# Fitting an antibody to a cupin domain

One lysine, on a loop of the target, meets the starting antibody from three directions: two glutamates form salt bridges with it, and a stretch of backbone adds a hydrogen bond. It belongs to an (S)-ureidoglycine aminohydrolase cupin domain-containing protein from Flavobacteriales. Every structure here is modelled, and every statement about binding is a prediction from those models, not a measurement.

Target: MEVIKLSYPENDCYLKYIIQKQEKGIAVDCGSVVLKKGQKLDFKTLDSHEISYLISGKLKVFTKDGNEKIMNAGDLIYLNKDEIRKTETLEKSEILFFLFKED

Starting antibody Fv: VH: QVELVQSGAEVKKPGESLKISCKGSGYTFTDFEIGWVRQAPGKGLEWMGEILTQRSYTEYSPSFQGQVTISADKSISTAYLQWSSLKASDTAMYYCARTNGFSTYFDYWGQGTLVTVSS VL: DIALTQPASVSGSPGQSITISCTGTSSDGGEWNTFSWYQQHPGKAPKLMIYEDDKRPSGVSNRFSGSKSGNTASLTISGLQAEDEADYYCSSSAAGTTIIVFGGGTKLTVL

Predicted complex (target, then binder):
């Protein structure tokens, strides 16, 4: 059992991995993201299922078919391994993410 | 002071193996990906593939799949590009470049490694 | 087929503005991700000039600007200077792929 204090990326980096675990055929990464207002994330997969929690800020999320959703602080998003979204950052945002897959 | 330092120039013959390196410093190596880019003499840039250093997971351009091996040793913050059997057409400048997992642009580049393959 | 198309060359006089285009095509007509632009002087590694379509890294002159309309990105250099003479490459990926693509490059000559 490990207790780890959440930390955020520094300088011009916007992603930081905090926990990496691999046990019994499952790989899990946990990390943080800080996005500045106006920052964009492209449609891309990390070959993993994703759960992301918006700690603070506000995001606009786009699906491949062009639908838009607003994420506010306290919201969760879940993506299957094959799902992708594009993101636009409406307010400075802090995000906790989890990536997991079978080895 | 993010820096990517590549191994020195290589002169090889067809059929020989080669492994070139790219060492990252001034940042947390496992928070970023390393891509490899080829530039043949007088030609443009070609993306060869990239490695997610946190997971040692690689993606290859279809043009280079099975032609090279991309790997990393995160204990020494180093990525590698490797050939098992060089061809004359492998003569090129090879760059490593850094990106993060949610973007598709390369913010820092190595100085390049010139590989010359001739009889 | 996935490709980024740039003009082979462009030229301008000192003080002028010039624009380099980059058009993405794919066999399924899909959307492209954000575009980036790289400057490469002879014998040197590429340098990132524009990312996320229109953003400049720290240390890049505000004479360089980027834009995107549809699947066409543009790099504009205002107040052209002799040191701007270089090769320029665009880069992006077709959305839903893991394949990063560079354009064929544009040689900028300052006359």
């Amino acid at each position: 059992m490990e207790v780890i204090k959440l930390s955020y990326p520094e300088n011009d980096c916007y992603l930081k991995y905090i926990i990496q675990k691999q046990e019994k055929g499952i790989a899990v990464d946990c990390g943080s993201v800080v996005l500045k207002k106006g920052q964009k994330l492209d449609f891309k997969t990390l070959d993993s299922h994703e759960i992301s929690y918006l700690i603070s800020g506000k995001l606009k999320v786009f699906t491949k078919d062009g639908n838009e959703k607003i994420m506010n602080a306290g919201d969760l998003i879940y993506l299957n391994k094959d799902e992708i979204r594009k993101t636009e950052t409406l307010e400075k945002s802090e995000i906790l993410f989890f990536l997991f897959k079978e080895d | 002071q993010v820096e990517l330092v590549q191994s020195g120039a290589e002169v090889k013959k067809p059929g020989e193996s080669l492994k070139i390196s790219c060492k990252g410093s001034g940042y947390t190596f496992t928070d970023f990906e390393i891509g490899w880019v080829r530039q043949a003499p007088g030609k443009g840039l070609e993306w060869m593939g990239e490695i997610l250093t946190q997971r040692s997971y690689t993606e290859y351009s279809p043009s280079f799949q099975g032609q090279v091996t991309i790997s990393a040793d995160k204990s020494i913050s180093t990525a590698y590009l490797q050939w098992s059997s060089l061809k004359a057409s492998d003569t090129a400048m090879y760059y490593c470049a850094r990106t993060n997992g949610f973007s598709t642009y390369f913010d820092y580049w190595g100085q390049g490694t010139l590989v010359t393959v001739s009889s | 087929d996935i490709a980024l198309t740039q003009p082979a060359s462009v030229s301008g006089s000192p003080g002028q503005s010039i624009t380099i285009s980059c058009t993405g095509t794919s066999s399924d007509g899909g959307e492209w991700n954000t575009f980036s632009w790289y400057q490469q002087h002879p014998g040197k590694a590429p340098k990132l000039m524009i990312y996320e379509d229109d953003k400049r890294p720290s240390g890049v002159s505000n004479r360089f600007s980027g834009s995107k309309s549809g699947n066409t990105a543009s790099l504009t250099i205002s107040g052209l200077q002799a040191e701007d003479e270089a090769d320029y490459y665009c880069s992006s990926s077709a959305a839903g792929t893991t394949i990063i693509v560079f354009g064929g490059g544009t040689k900028l000559t300052v006359l």

Antibody residues carry HC or LC for heavy or light chain, and unlabelled residues are the target's. Numbering is sequential along each chain.

That lysine is Lys44, held by HC Glu33, HC Glu50 and HC Ser103. The light chain covers Lys40, Asp42 and Phe43, while the heavy chain also reaches Tyr14, Tyr17 and Asp29. Each candidate is built on, and compared with, the best design so far, and its swaps carry forward only if predicted binding improves.

## The heavy-chain loops and Tyr14

With HC F102L + LC K55E, predicted binding is essentially unchanged. The leucine in CDR-H3 keeps the phenylalanine's contacts with Tyr14, Leu15 and Leu41, trading Leu46 for Val33, while LC Glu55 loses a hydrogen bond to the Gly38 backbone. Neither the ring nor that bond appears essential.

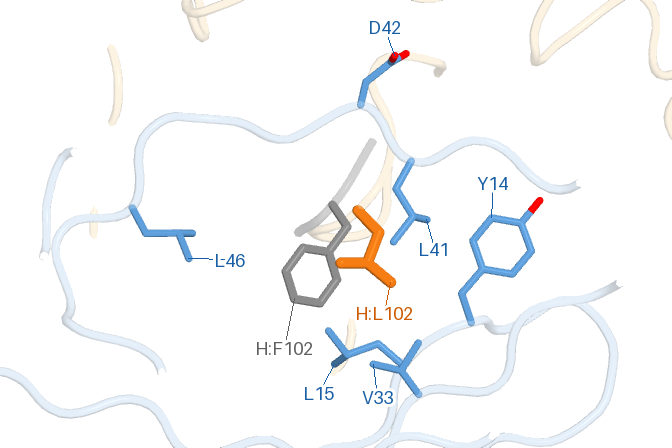
HC F102L near Tyr14, Leu15, Val33 and Leu41, with the old side chain gray, the new one orange and target residues blue. In every panel, a dashed line is a polar contact in that particular model; some don't hold up in repeat predictions, and the text doesn't count them.

HC Q54R + HC G101L leaves predicted affinity about level. In CDR-H2, the arginine lies against Tyr17, Gln20 and Asp29 but gives up glutamine's side-chain hydrogen bonds. The leucine adds contact with Leu15 and Leu46, so gains and losses may cancel.

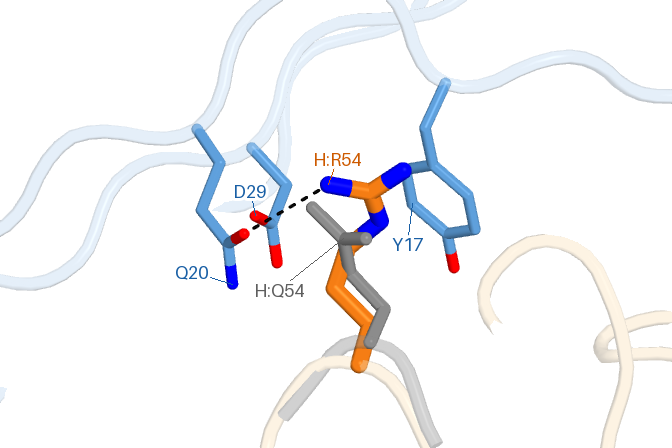
HC Q54R beside Tyr17, Gln20 and Asp29.

The candidate HC S103Q + HC Y105L is predicted to bind more weakly. HC Ser103 bonds to Lys44 through its backbone, and HC Tyr105 has no consistent target contact. The variant cannot be placed reliably on the target, so the cause stays open.

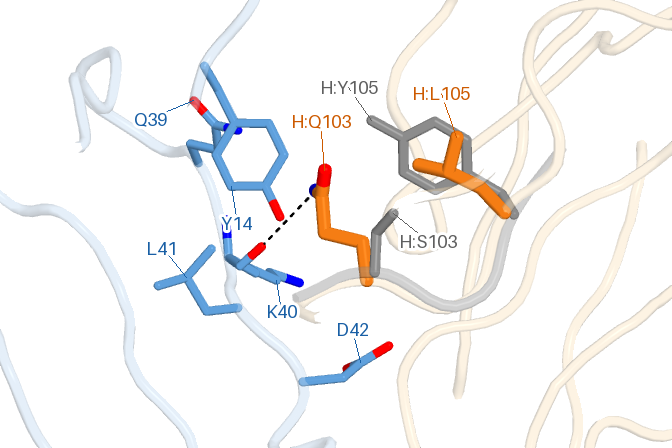
HC S103Q + HC Y105L with Tyr14 and the stretch from Gln39 to Asp42.

With HC D31G + HC G101L, predicted affinity rises, and both swaps carry forward. In CDR-H1, the aspartate's contacts with Lys16 and Tyr17 disappear. Both new residues hydrogen-bond to Tyr14 through their backbones, HC Phe32 settles against it, and HC Leu101 touches Leu46. The two loops seem to fit around this tyrosine better together.

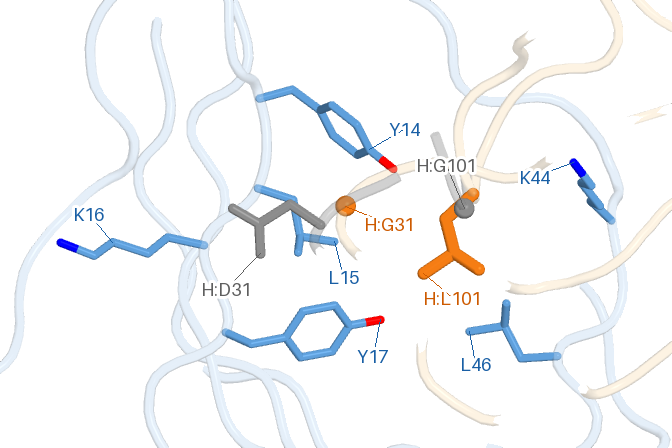
HC D31G + HC G101L among Tyr14, Lys16, Tyr17 and Leu46.

HC F32Y + HC L101G reduces predicted binding. The tyrosine keeps the Tyr14 contact, adding Cys13 and a bond to the Asp12 backbone. The glycine still bonds to Tyr14 but cannot reach Leu46. Lost packing or a looser loop could be responsible, though the tyrosine may share the blame.

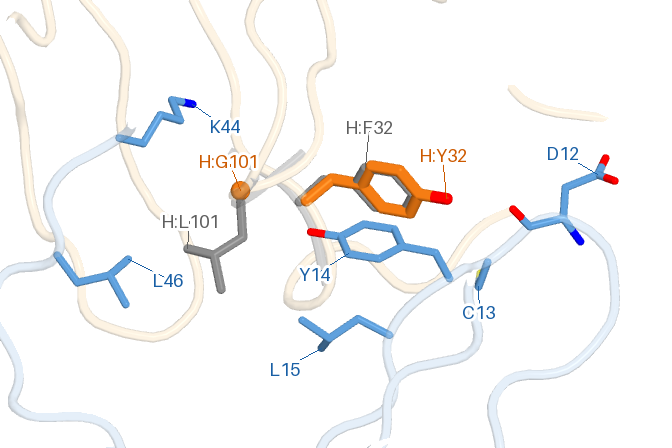
HC F32Y + HC L101G near Asp12, Cys13, Tyr14 and Leu46.

## Around Tyr17, Thr45 and Asp29

HC G31L + LC T98D is predicted to stabilize the complex and becomes the best design so far. The leucine preserves the backbone bond to Tyr14 and adds nonpolar contact with Leu15 and Tyr17. In CDR-L3, where threonine only rests against Thr45, aspartate hydrogen-bonds to both its side chain and its backbone. These gains apparently outweigh losses elsewhere, including the HC Glu50 salt bridge to Lys44.

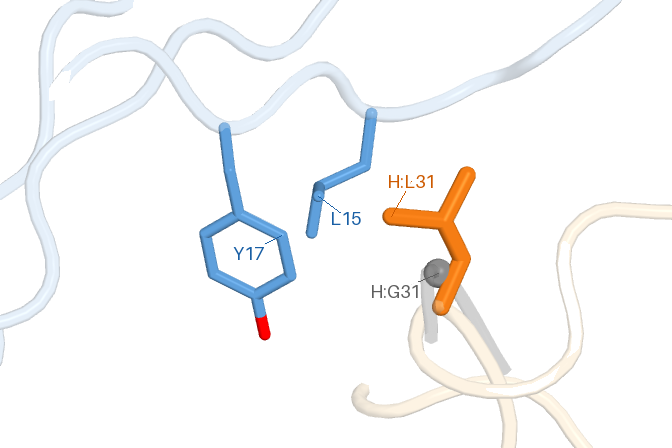
HC G31L beside Leu15 and Tyr17.

HC L31G + HC Q54R is predicted to bind more tightly, and both swaps are kept. Glycine surrenders the leucine's packing but retains the Tyr14 bond. HC Gln54 by now only grazes the target, whereas arginine lies along Tyr17 and Gln20 and forms a salt bridge with Asp29. That bridge is missing from the earlier HC Q54R candidate, suggesting that arginine's value depends on its surroundings.

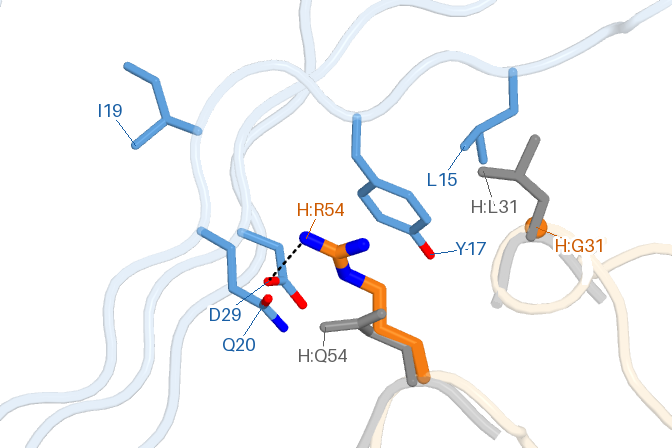
HC L31G + HC Q54R with Leu15, Tyr17, Gln20 and Asp29.

## CDR-H2 and the light-chain contacts

Predicted affinity falls with HC Y57R + LC T34N. Arginine takes over the tyrosine's contact with Asp47 without forming a salt bridge. In CDR-L1, asparagine keeps threonine's hydrogen bonds to Asp42 but no longer nestles against it. Shape may matter at these positions as well as polarity.

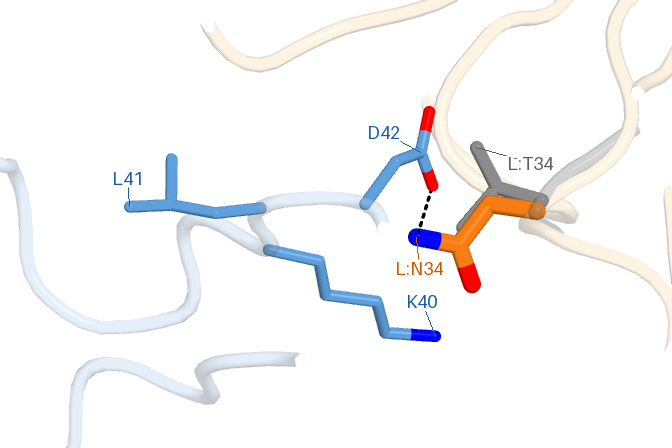
LC T34N beside Lys40, Leu41 and Asp42.

HC R54K + LC E31S is predicted to bind much more weakly. Lysine preserves the Asp29 salt bridge and exchanges packing on Gln20 for a hydrogen bond, while serine abandons glutamate's salt bridge to Lys86. That lost charge pair is a plausible cost, as is losing arginine's broad, flat tip.

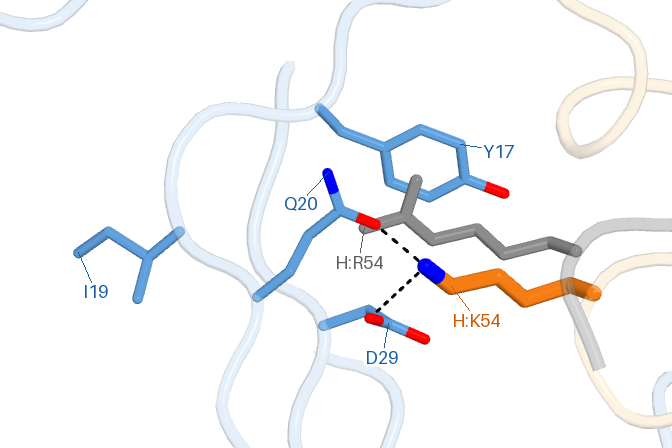
HC R54K near Tyr17, Gln20 and Asp29.

With LC N33Y + LC E52D, predicted binding is sharply reduced. The bulky tyrosine reaches Ile84 but loses asparagine's packing and backbone bond with Phe43. The shorter acid in CDR-L2 keeps its Lys40 contacts. HC Thr104 also lets go of Asp42, and LC Lys68 ends up near the like-charged Lys86, suggesting a wider disturbance.

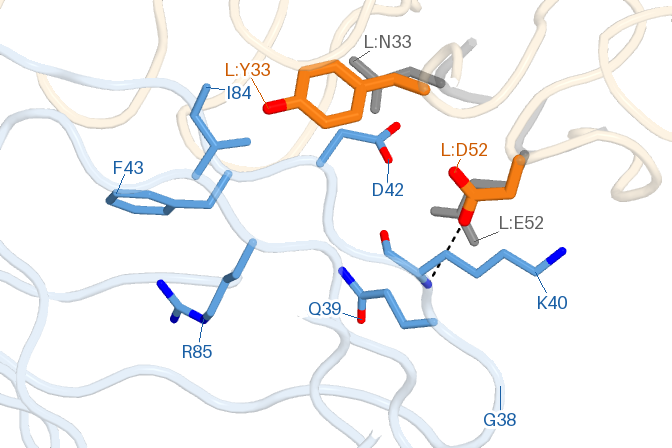
LC N33Y + LC E52D with Lys40, Asp42, Phe43 and Ile84.

HC R54K + HC S103R is predicted to destabilize the complex greatly. This time the lysine touches only Gln20, with no bridge to Asp29. HC Arg103 keeps the backbone bond to Lys44 and leans on Tyr14, which HC Gly31 and HC Phe32 both release. The long side chain may be crowding them out.

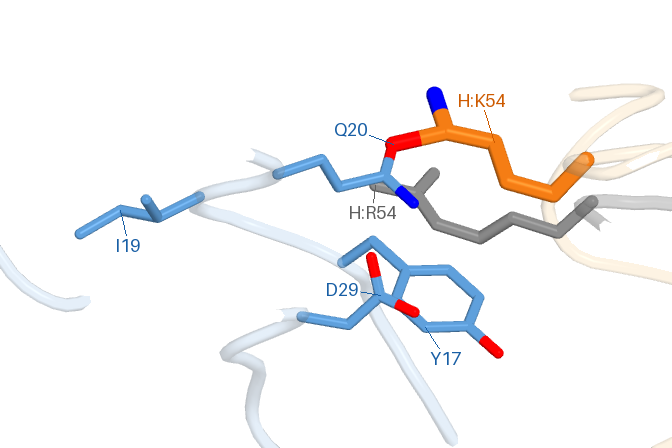
HC R54K alongside Tyr17, Ile19, Gln20 and Asp29.

For HC R55H + HC N100D, predicted affinity falls. Histidine, usually neutral, touches Lys101 and offers Asp29 a hydrogen bond in place of arginine's salt bridge. HC Asp100 keeps asparagine's contacts with Tyr14 and Lys44. The lost bridge is the more visible explanation, though the added negative charge could also matter.

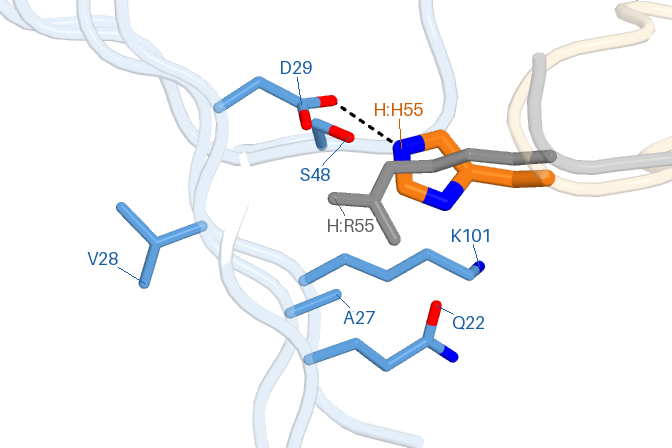
HC R55H near Gln22, Asp29, Ser48 and Lys101.

## Along the stretch from Lys40 to Thr45

HC L101G + LC D98T, which restores two starting residues, lowers predicted affinity steeply. Threonine loses aspartate's hydrogen bonds to Thr45, glycine loses the backbone bond to Tyr14, and HC Gly31 and HC Phe32 slip off that tyrosine too. Two patches suffer at once, so their shares cannot be separated.

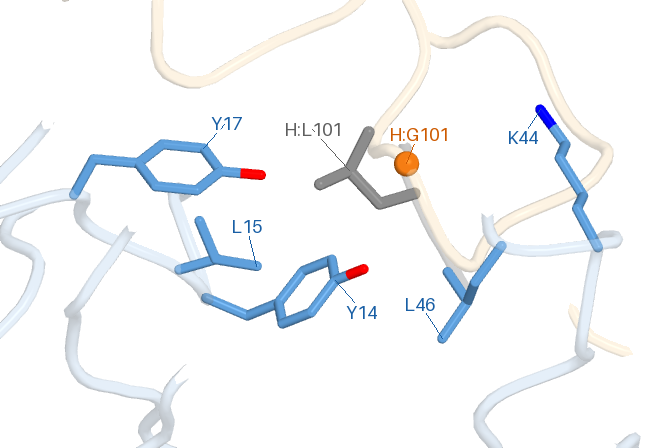
HC L101G with Tyr14, Leu15, Lys44 and Leu46.

The candidate LC T34S + LC E52L is predicted to bind far more weakly. Serine keeps the Asp42 hydrogen bonds but, lacking threonine's methyl group, loses close contact with Lys40 and Asp42. Leucine's side chain cannot replace glutamate's bond to the Lys40 backbone. CDR-H1 again releases Tyr14, hinting that the whole fit shifts.

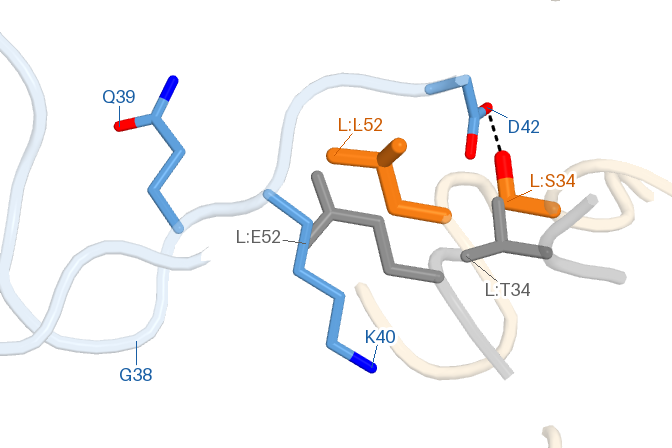
LC T34S + LC E52L beside Gly38, Gln39, Lys40 and Asp42.

HC R55M + LC D53K greatly reduces predicted binding. The swaps remove salt-bridge partners for Asp29 and Lys40, and the new lysine could repel Lys40. This is an inference from the old contacts, since the variant has no dependable modelled position.

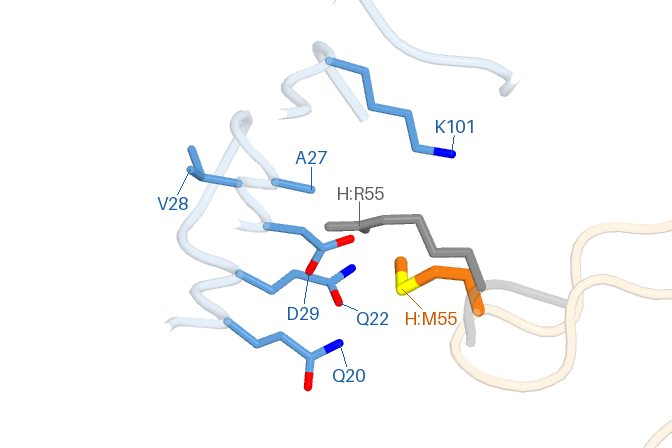
HC R55M, laid onto the earlier design's pose, near Gln22, Asp29 and Lys101.

With HC T99E + LC N33R, predicted affinity falls a long way. Glutamate forms a salt bridge with Lys44, which threonine hardly reaches, but HC Asn100 and HC Ser103 lose their backbone bonds to that residue. Arginine keeps asparagine's bond to the Phe43 backbone while shifting its packing from Phe43 to Lys44. The new charge pair seems too little to repay the disruption.

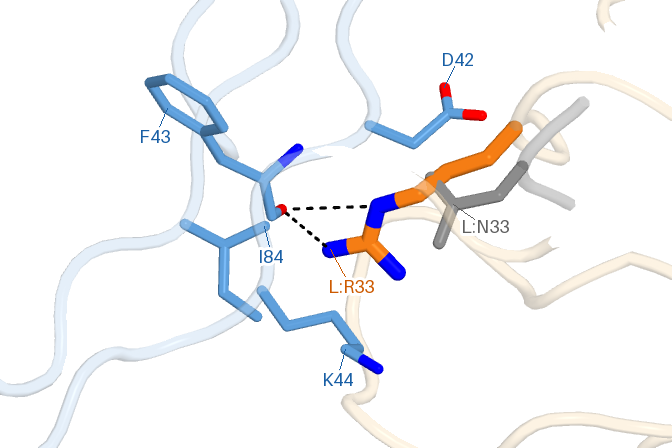
LC N33R among Asp42, Phe43, Lys44 and Ile84.

## The whole interface

The best design overall carries HC D31G + HC Q54R + HC G101L + LC T98D. It is predicted to bind far more tightly than the start, and its interface is modelled with confidence.

Final sequence: VH: QVELVQSGAEVKKPGESLKISCKGSGYTFTGFEIGWVRQAPGKGLEWMGEILTRRSYTEYSPSFQGQVTISADKSISTAYLQWSSLKASDTAMYYCARTNLFSTYFDYWGQGTLVTVSS VL: DIALTQPASVSGSPGQSITISCTGTSSDGGEWNTFSWYQQHPGKAPKLMIYEDDKRPSGVSNRFSGSKSGNTASLTISGLQAEDEADYYCSSSAAGTDIIVFGGGTKLTVL

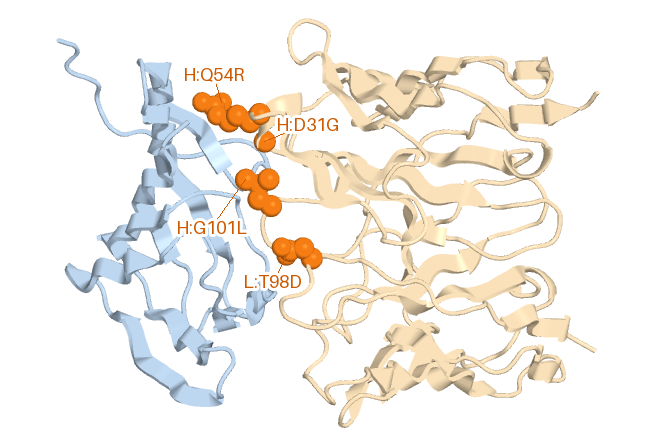
The final complex, with the target pale blue, the antibody pale orange and side chains that differ from the start as orange spheres.

Because the swaps come in pairs, the predictions speak more firmly about patches than single residues. Around Tyr14, they favor backbone hydrogen bonds from HC Gly31 and HC Leu101, with HC Phe32 alongside. Leucine also appears acceptable at HC 31 and at the hydrophobic HC 102. At Asp29, they favor arginines at both HC 54 and HC 55.

The target's lysines are best matched by acids: HC Glu33 and HC Glu50 for Lys44, LC Asp53 for Lys40, and LC Glu31 for Lys86. From Lys40 to Thr45, the predictions favor closely fitting hydrogen-bonding side chains, namely LC Glu52, LC Thr34, HC Thr104, LC Asn33 and LC Asp98.

They disfavor candidates that remove those charge partners, return HC 101 to glycine, or put bulky residues at LC 33 or HC 103. On this target, a new contact should be weighed against the backbone hydrogen bonds it might displace.